# Side-chain preferences of a minibinder on a target's β-sheet

A phenylalanine projects from the target's β-sheet, close to a glutamate, and meets three hydrophobic side chains of a 78-residue minibinder. The target is S-adenosyl-L-homocysteine hydrolase from Croceibacter atlanticus, possibly a single domain of it.

Target sequence: MRTNSFFLFCIFVASLISCSDSTEDLDVDYEDSAINRAALIIGTWQLSNQTQNGETVTLNECNKSGTITFDGEQVTTTTYRINSDTEDCNLNSTKSLLYEFEADDALLFIENQNQSQIEIGIINDSILSLIEEGYTSSGELISFETTFTR

Starting binder: MIRQIFKVVKDKDDDDFIKVESPTGIFKINIDDLEDDDVKFEDEDGDKVVQKDLDDGDTLYFYFDDDGKLVSVYLEEN

Co-folded model of the target and the binder:
């Protein structure tokens, strides 16, 4: 007889709190995984690709000069855009936010009193993808995926 | 409930889309998805928001239900 997991109990609160009792046995493994990802994400990553709902967003070479840098405390993004009048590639913004891991595959970016939840799709030595996702009221996917390389 | 935070980017007019800046980049959002009758899109005074009310640098708070479905958008003006 297989024992089914019957803890739907944790699902209703999971928007803010993960199922606590199940995760207790994984403390060591969870910490090791989080330390590995926290170390692996450190450094500067170059903007490579962007998709919206799985369809490639056209990026010009100016846009691809953009970077994201994690230093263990702050995440810094630098973006570039073509000036439509002069066609010059100009710095668009440089912004630094605090960041924390909420889970192995979830980041929290913190700007003053505001917070953004970011999912990590892929992370390895050379590729980082970050995902922001939801659905319209009619159930259509809204998904932004940004892929960086180094 | 899942919350996502975007800054409005207005560099030119587009009737169909708004540009927003997330922590990872600048994206286009179809305005029809925000002006849907099933989405509560209100400002700080509780008034209905439409595209023309949005200015560069405004903050939008997107609220999704437990199924990840957009339920409301809140405009905070700068």
């Amino acid at each position: 007889m297989r024992t089914n997991s019957f803890f739907l109990f944790c699902i209703f609160v999971a928007s803010l709190i993960s199922c606590s009792d199940s995760t207790e046995d994984l403390d060591v493994d969870y910490e090791d995984s989080a330390i590995n990802r926290a170390a692996l994400i450190i450094g500067t990553w170059q903007l490579s690709n962007q998709t919206q709902n799985g369809e490639t967003v056209t990026l010009n070479e100016c846009n691809k000069s953009g970077t994201i840098t994690f230093d263990g405390e702050q995440v810094t993004t630098t973006t570039y855009r073509i000036n439509s009048d002069t066609e010059d590639c100009n710095l668009n913004s440089t912004k630094s936010l605090l960041y924390e891991f909420e889970a192995d595959d979830a980041l929290l970016f913190i700007e003053n009193q505001n917070q953004s939840q970011i999912e990590i799709g892929i992370i390895n030595d050379s590729i980082l993808s970050l995902i922001e996702e939801g659905y319209t009221s009619s159930g259509e996917l809204i998904s932004f995926e940004t892929t960086f390389t180094r | 409930m899942i919350r996502q935070i975007f800054k409005v980017v207005k560099d030119k007019d587009d009737d169909d889309f708004i540009k927003v800046e997330s922590p990872t980049g600048i994206f286009k959002i179809n305005i029809d998805d925000l002006e849907d009758d099933d989405v509560k899109f209100e400002d700080e005074d509780g008034d209905k928001v439409v595209q023309k009310d949005l200015d560069d640098g405004d903050t939008l708070y997107f609220y999704f239900d437990d199924d990840g479905k957009l339920v409301s958008v809140y405009l905070e003006e700068n």

All structures are computed, and each effect reflects how a modelled interface is rated rather than any measurement. Each mutant is made from, and compared with, the running best. Residues belong to the binder unless assigned to the target.

## The loop at the sheet's edge

L70T replaces a loop leucine that rests on target T136 and forms a backbone hydrogen bond with target Y135. The predicted effect is negative, and the starting design stays. The mutant has no reliable modelled pose, but a shorter, more polar side chain may support this backbone pairing less well.

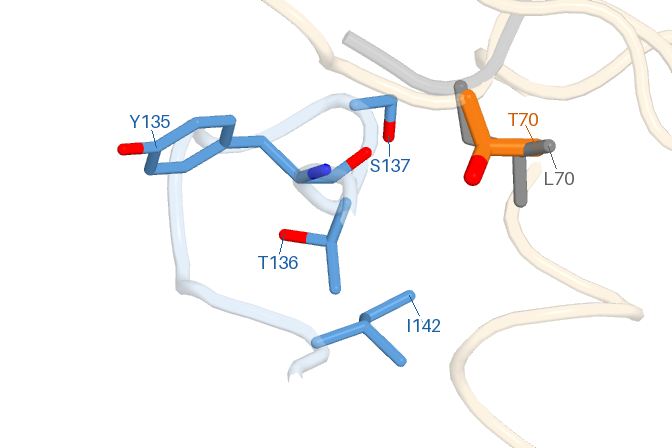
L70T near target Y135 and T136, with the mutant laid onto the earlier pose, the old side chain gray, the new one orange and target residues blue. Dashes in these pictures mark polar contacts in a single prediction; a bond that most other predictions lack is treated as absent in the text.

K69L changes the adjacent lysine, which lies against target S137. It is predicted to improve binding and is carried forward. The leucine contacts target Y135, while D36 loses a hydrogen bond to target S137. A nonpolar side chain plausibly suits the tyrosine ring.

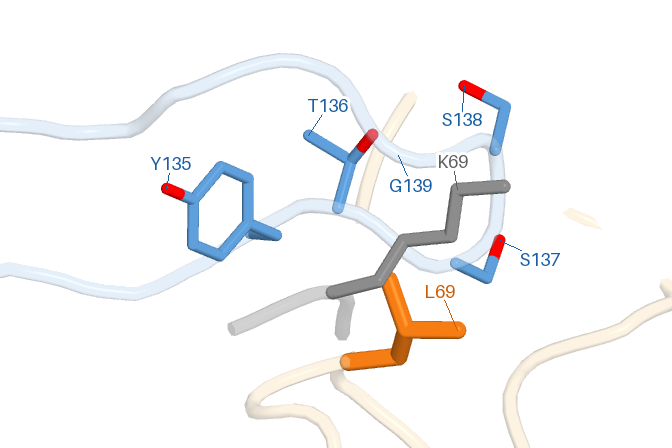
K69L beside target residues Y135 through G139.

## The first three strands and their loops

Q4R/V9L alters a strand 1 glutamine hydrogen-bonded to target S116 and a loop valine touching target R81. A large predicted gain makes this the running best. R4 bonds to the backbone of target Q117 and E133 and lies along target E132, while L9 retains the valine's partner. Arginine's reach and multiple donors offer an explanation, although the two mutations are not separated.

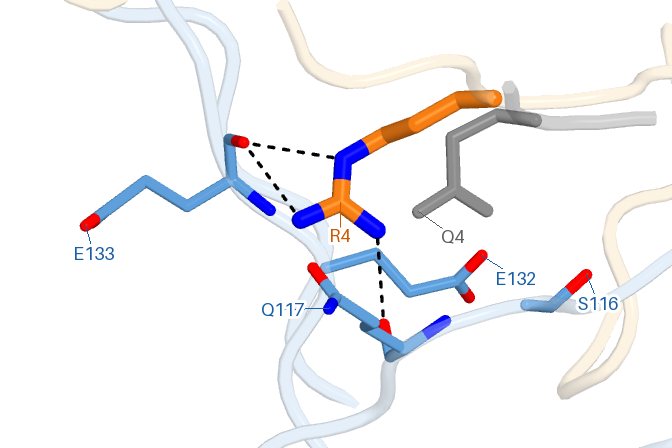
Q4R among target S116, Q117, E132 and E133.

K12Y/S22Y/P23A changes two loop residues, K12 against target S84 and P23 against target F109, along with a strand 2 serine bonded to target E132. The predicted loss is large, and the mutant is dropped. No dependable pose emerges. Tyrosine could crowd the serine's position, or alanine could loosen the turn, but neither cause is established.

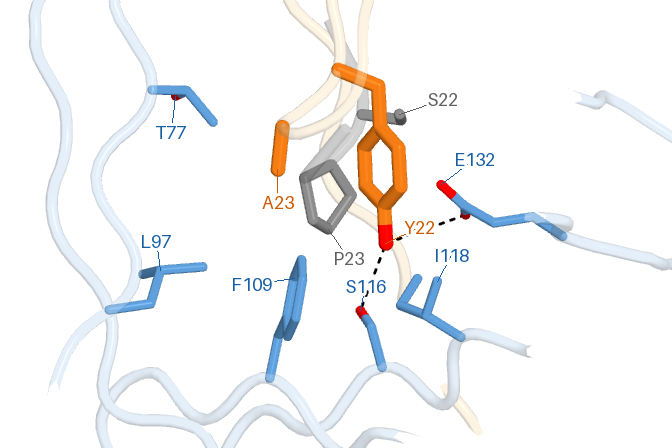
P23A and S22Y with target F109, I118 and E132.

P23Q alone replaces the proline on target F109. It is predicted to impair binding, so proline stays. Glutamine keeps that contact, reaches target L97, and hydrogen-bonds to target T77 and the backbone of target V75 and K95. These additions do not explain the loss; proline's rigidity may be worth more.

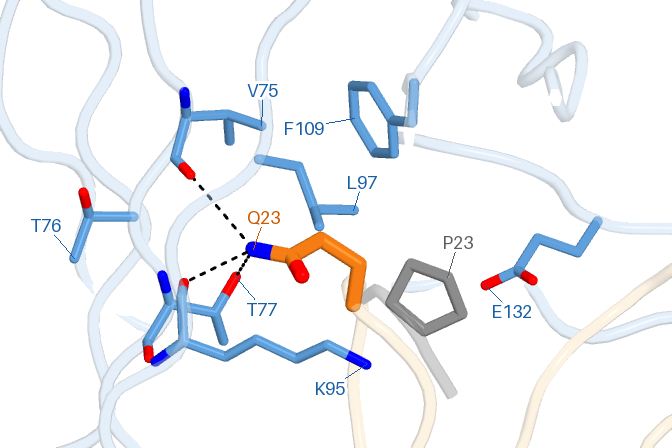
P23Q near target V75, T77, K95, L97 and F109.

I29F enlarges a strand 3 residue that meets target F144, the projecting phenylalanine. The predicted effect is strongly negative, and isoleucine is retained. The new ring touches target I142 and F144, but F6 loses contact with target F144, and P23 with target F109. The added bulk seems to displace existing partners.

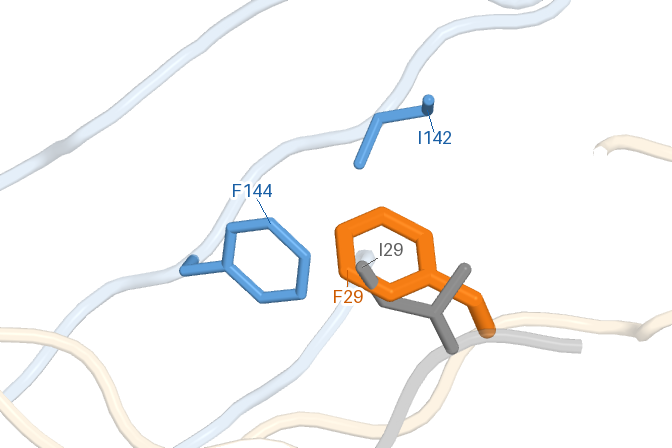
I29F beside target I142 and F144.

R4K/K19E/T24L changes the arginine bonded to the target backbone, a strand 2 lysine grazing target R81, and a loop threonine that contacts target I118 and L130 and bonds to target E132. A large predicted loss rules out the set. K4 forms a salt bridge with target E132 in place of the backbone bonds, and E19 remains peripheral. L24 keeps the packing and adds backbone bonds to target Q50 and T146, but has no hydroxyl for the glutamate. Lost side-chain hydrogen bonds at either position 4 or 24 could be responsible.

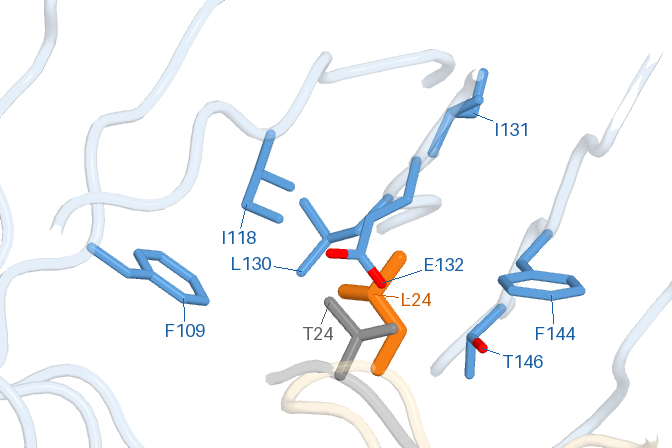
T24L among target I118, L130, I131 and E132.

## The centre and flanks of the sheet

R3I/L9W/F64L replaces a strand 1 arginine bonded to target N114, the leucine on target R81, and a strand 5 phenylalanine over target G134. The combination is predicted to impair binding and is set aside. I3 touches the asparagine without bonding, W9 extends to target T79, and L64 only skims the glycine. E21 also loses its bond to target T79, suggesting that tryptophan competes for space, though each mutation may contribute.

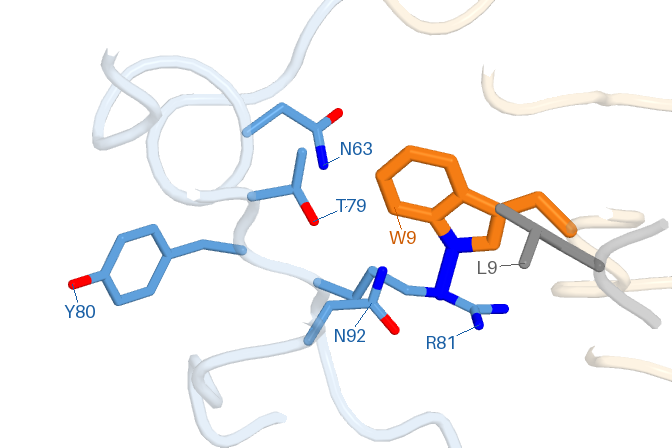
L9W near target T79, Y80, R81 and N92.

E21T/P23Q/L70Y alters a strand 2 glutamate bonded to target T79, N92 and S93, the proline on target F109, and the leucine beside target Y135 and T136. The predicted effect is strongly negative, and none is kept. The pose is too uncertain to assign contacts. The loss agrees with the single mutants at positions 23 and 70, leaving the role of E21T unknown.

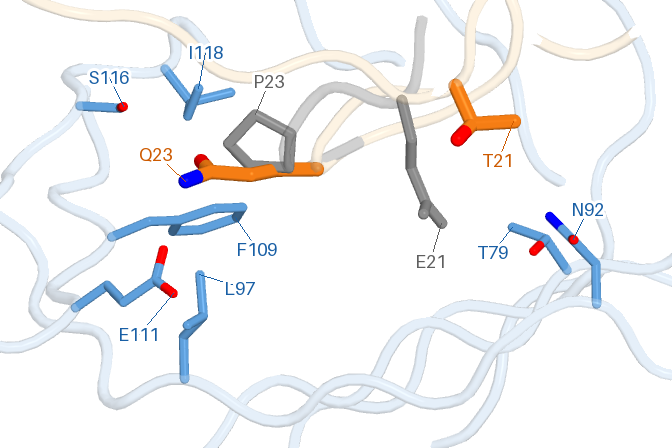
P23Q and E21T with target T79, N92 and F109.

F6L/F27V removes two rings from around target F144, one on strand 1 and one on strand 3 that also meets target Q50. This is predicted to impair binding severely, so both rings stay. L6 makes no persistent contact, V27 touches only target F144, and K28 loses its backbone bond to target Q52. The smaller side chains probably leave the aromatic cluster underfilled.

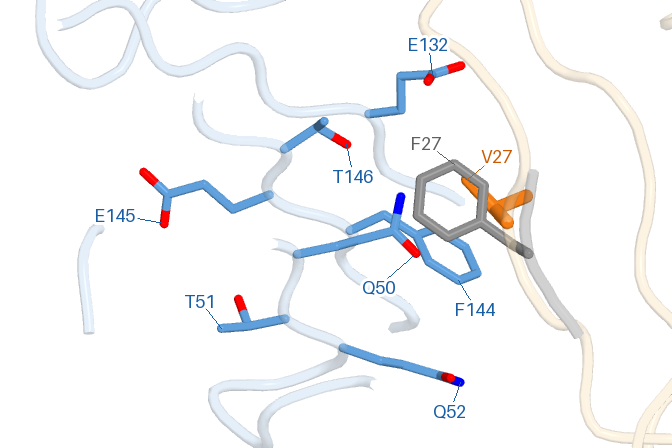
F27V near target Q50, Q52 and F144.

R4F/E21D/S22G changes three hydrogen-bonding residues: R4 to target Q117 and E133, E21 to target T79, N92 and S93, and S22 to target E132. The predicted effect is roughly neutral, and the running best stands. F4 lies against target E132, E133, I142 and F144, D21 still bonds to target N92 and S93, and G22 brushes target K95. New aromatic packing may offset the lost polar contacts.

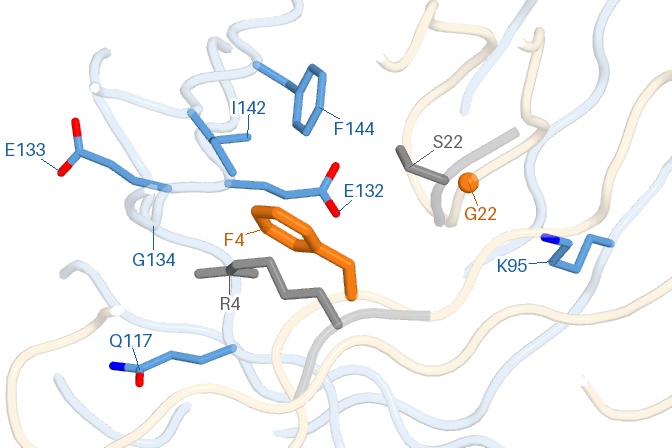
R4F and S22G with target K95, E132, I142 and F144.

Y61Q/F64Y/L70V alters a strand 5 tyrosine grazing target N114, the ring over target G134, and the leucine beside target Y135 and T136. The result is a large predicted loss, and the mutant is discarded. Q61 has no stable partner, while Y64 and V70 preserve their predecessors' contacts. Such modest contact changes do not account for the size of the effect.

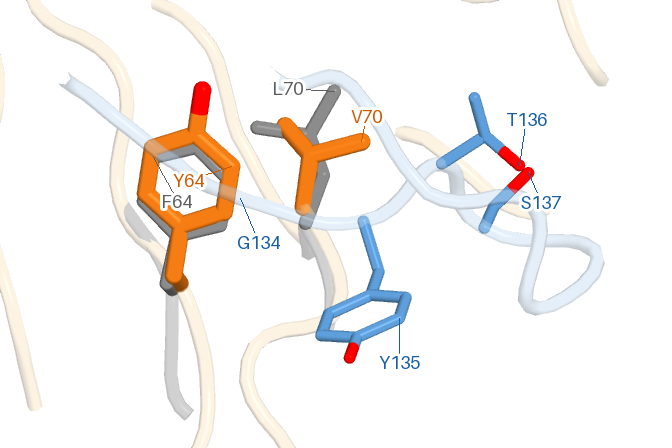
L70V and F64Y along target G134 through S137, with the old binder laid onto the new pose.

F6Y/P23R adds a hydroxyl to the ring on target F144 and replaces the proline on target F109. The pair is predicted to impair binding greatly and is not retained. Y6 gains a hydrogen bond to target E132 and R23 a salt bridge to target E111, but R4 loses its bond to target Q117, and L70 its packing on target T136. Accommodating the new polar groups may disturb the wider fit.

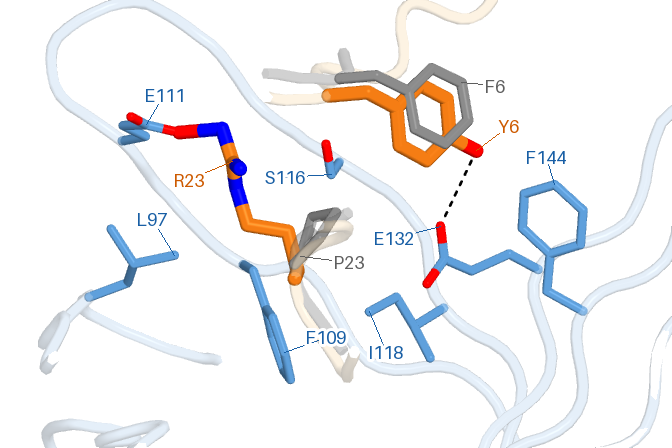
P23R and F6Y with target F109, E111, E132 and F144.

## The amino-terminal strand and the periphery

I2L/K19P/D65N changes residues on strands 1, 2 and 5. I2 and D65 have no lasting target contact, and K19 only grazes target R81. The predicted effect is positive, and all three enter the running best. L2 brushes target Q117 and E133, while P19 and N65 remain peripheral. Elsewhere, I26, F27 and D36 gain contacts with target R81, Q52 and S137, respectively, whereas L69 leaves target Y135 and D56 loses a salt bridge to target R81. An indirect adjustment of the fold or pose is plausible, but the contacts identify no single cause.

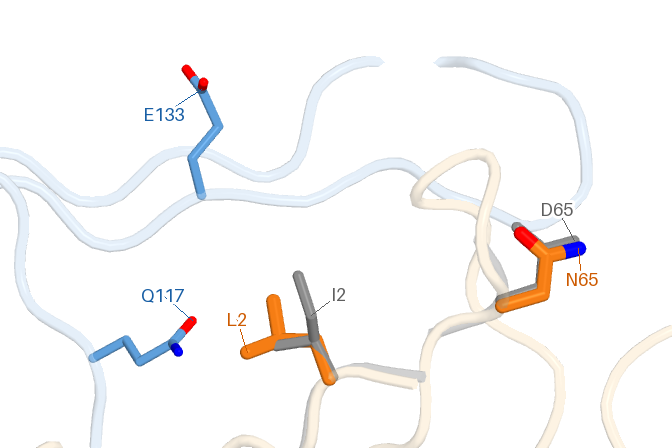
I2L and D65N, with target Q117 and E133.

F6H puts a smaller, polar ring in place of the phenylalanine against target F144. A predicted loss follows, and F6 stays. Histidine keeps that contact, but R4 loses its bond to target Q117 and its packing on target E133. Together with the leucine and tyrosine mutants, this suggests a preference for a nonpolar aromatic ring.

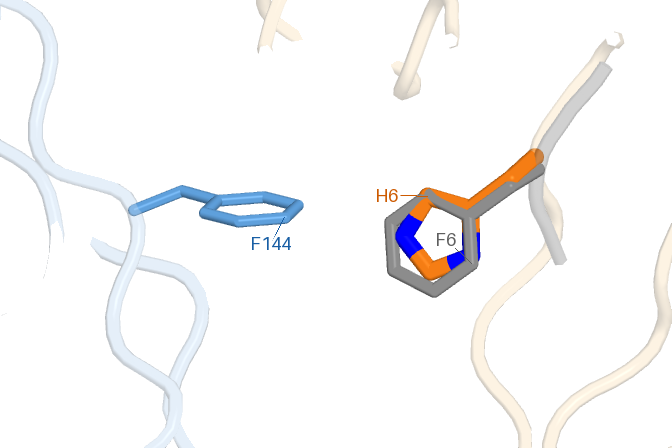
F6H beside target F144.

R3A truncates the arginine bonded to target N114. The predicted effect is negative, so arginine remains. Alanine only brushes target Q115 and S116. The missing hydrogen bond is a likely reason, consistent with its absence in the mutant containing R3I.

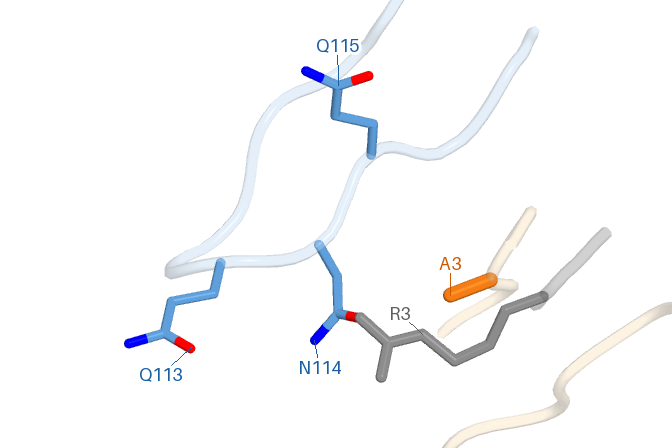
R3A near target Q113, N114 and Q115.

## The interface as a whole

The best design carries I2L/Q4R/V9L/K19P/D65N/K69L, with a confidently modelled interface and a large predicted gain over the start.

Final binder: MLRRIFKVLKDKDDDDFIPVESPTGIFKINIDDLEDDDVKFEDEDGDKVVQKDLDDGDTLYFYFNDDGLLVSVYLEEN

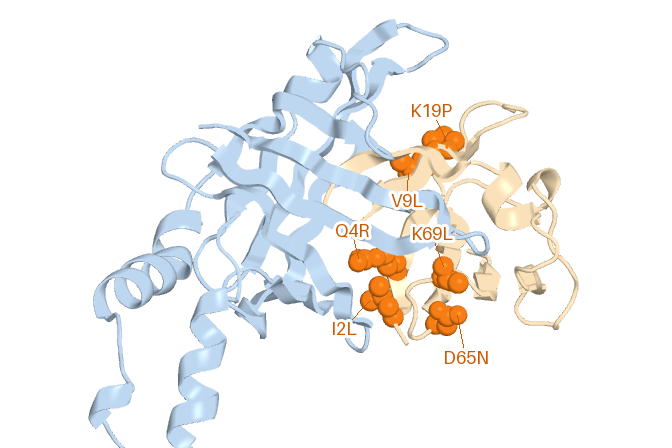
The final complex, with the target pale blue, the binder pale orange and side chains that differ from the start as orange spheres.

The predictions favor a closely fitted hydrophobic cluster around target F144: phenylalanines at binder positions 6 and 27, and isoleucine at 29. Around it, they favor hydrogen bonds from R3 to target N114, from R4 to the target backbone, and from the small hydroxyl side chains S22 and T24 to target E132. Evidence for positions 4, 22, 24 and 27 comes only from combined mutations, and phenylalanine at 4 with glycine at 22 is tolerated in one combination.

In the loops, the predicted preferences are proline at 23 and leucines at 69 and 70, beside the backbone pairing with target Y135. The changes to avoid are shrinking, crowding or adding polarity to the aromatic cluster, and trading the loop proline for extra polar contacts.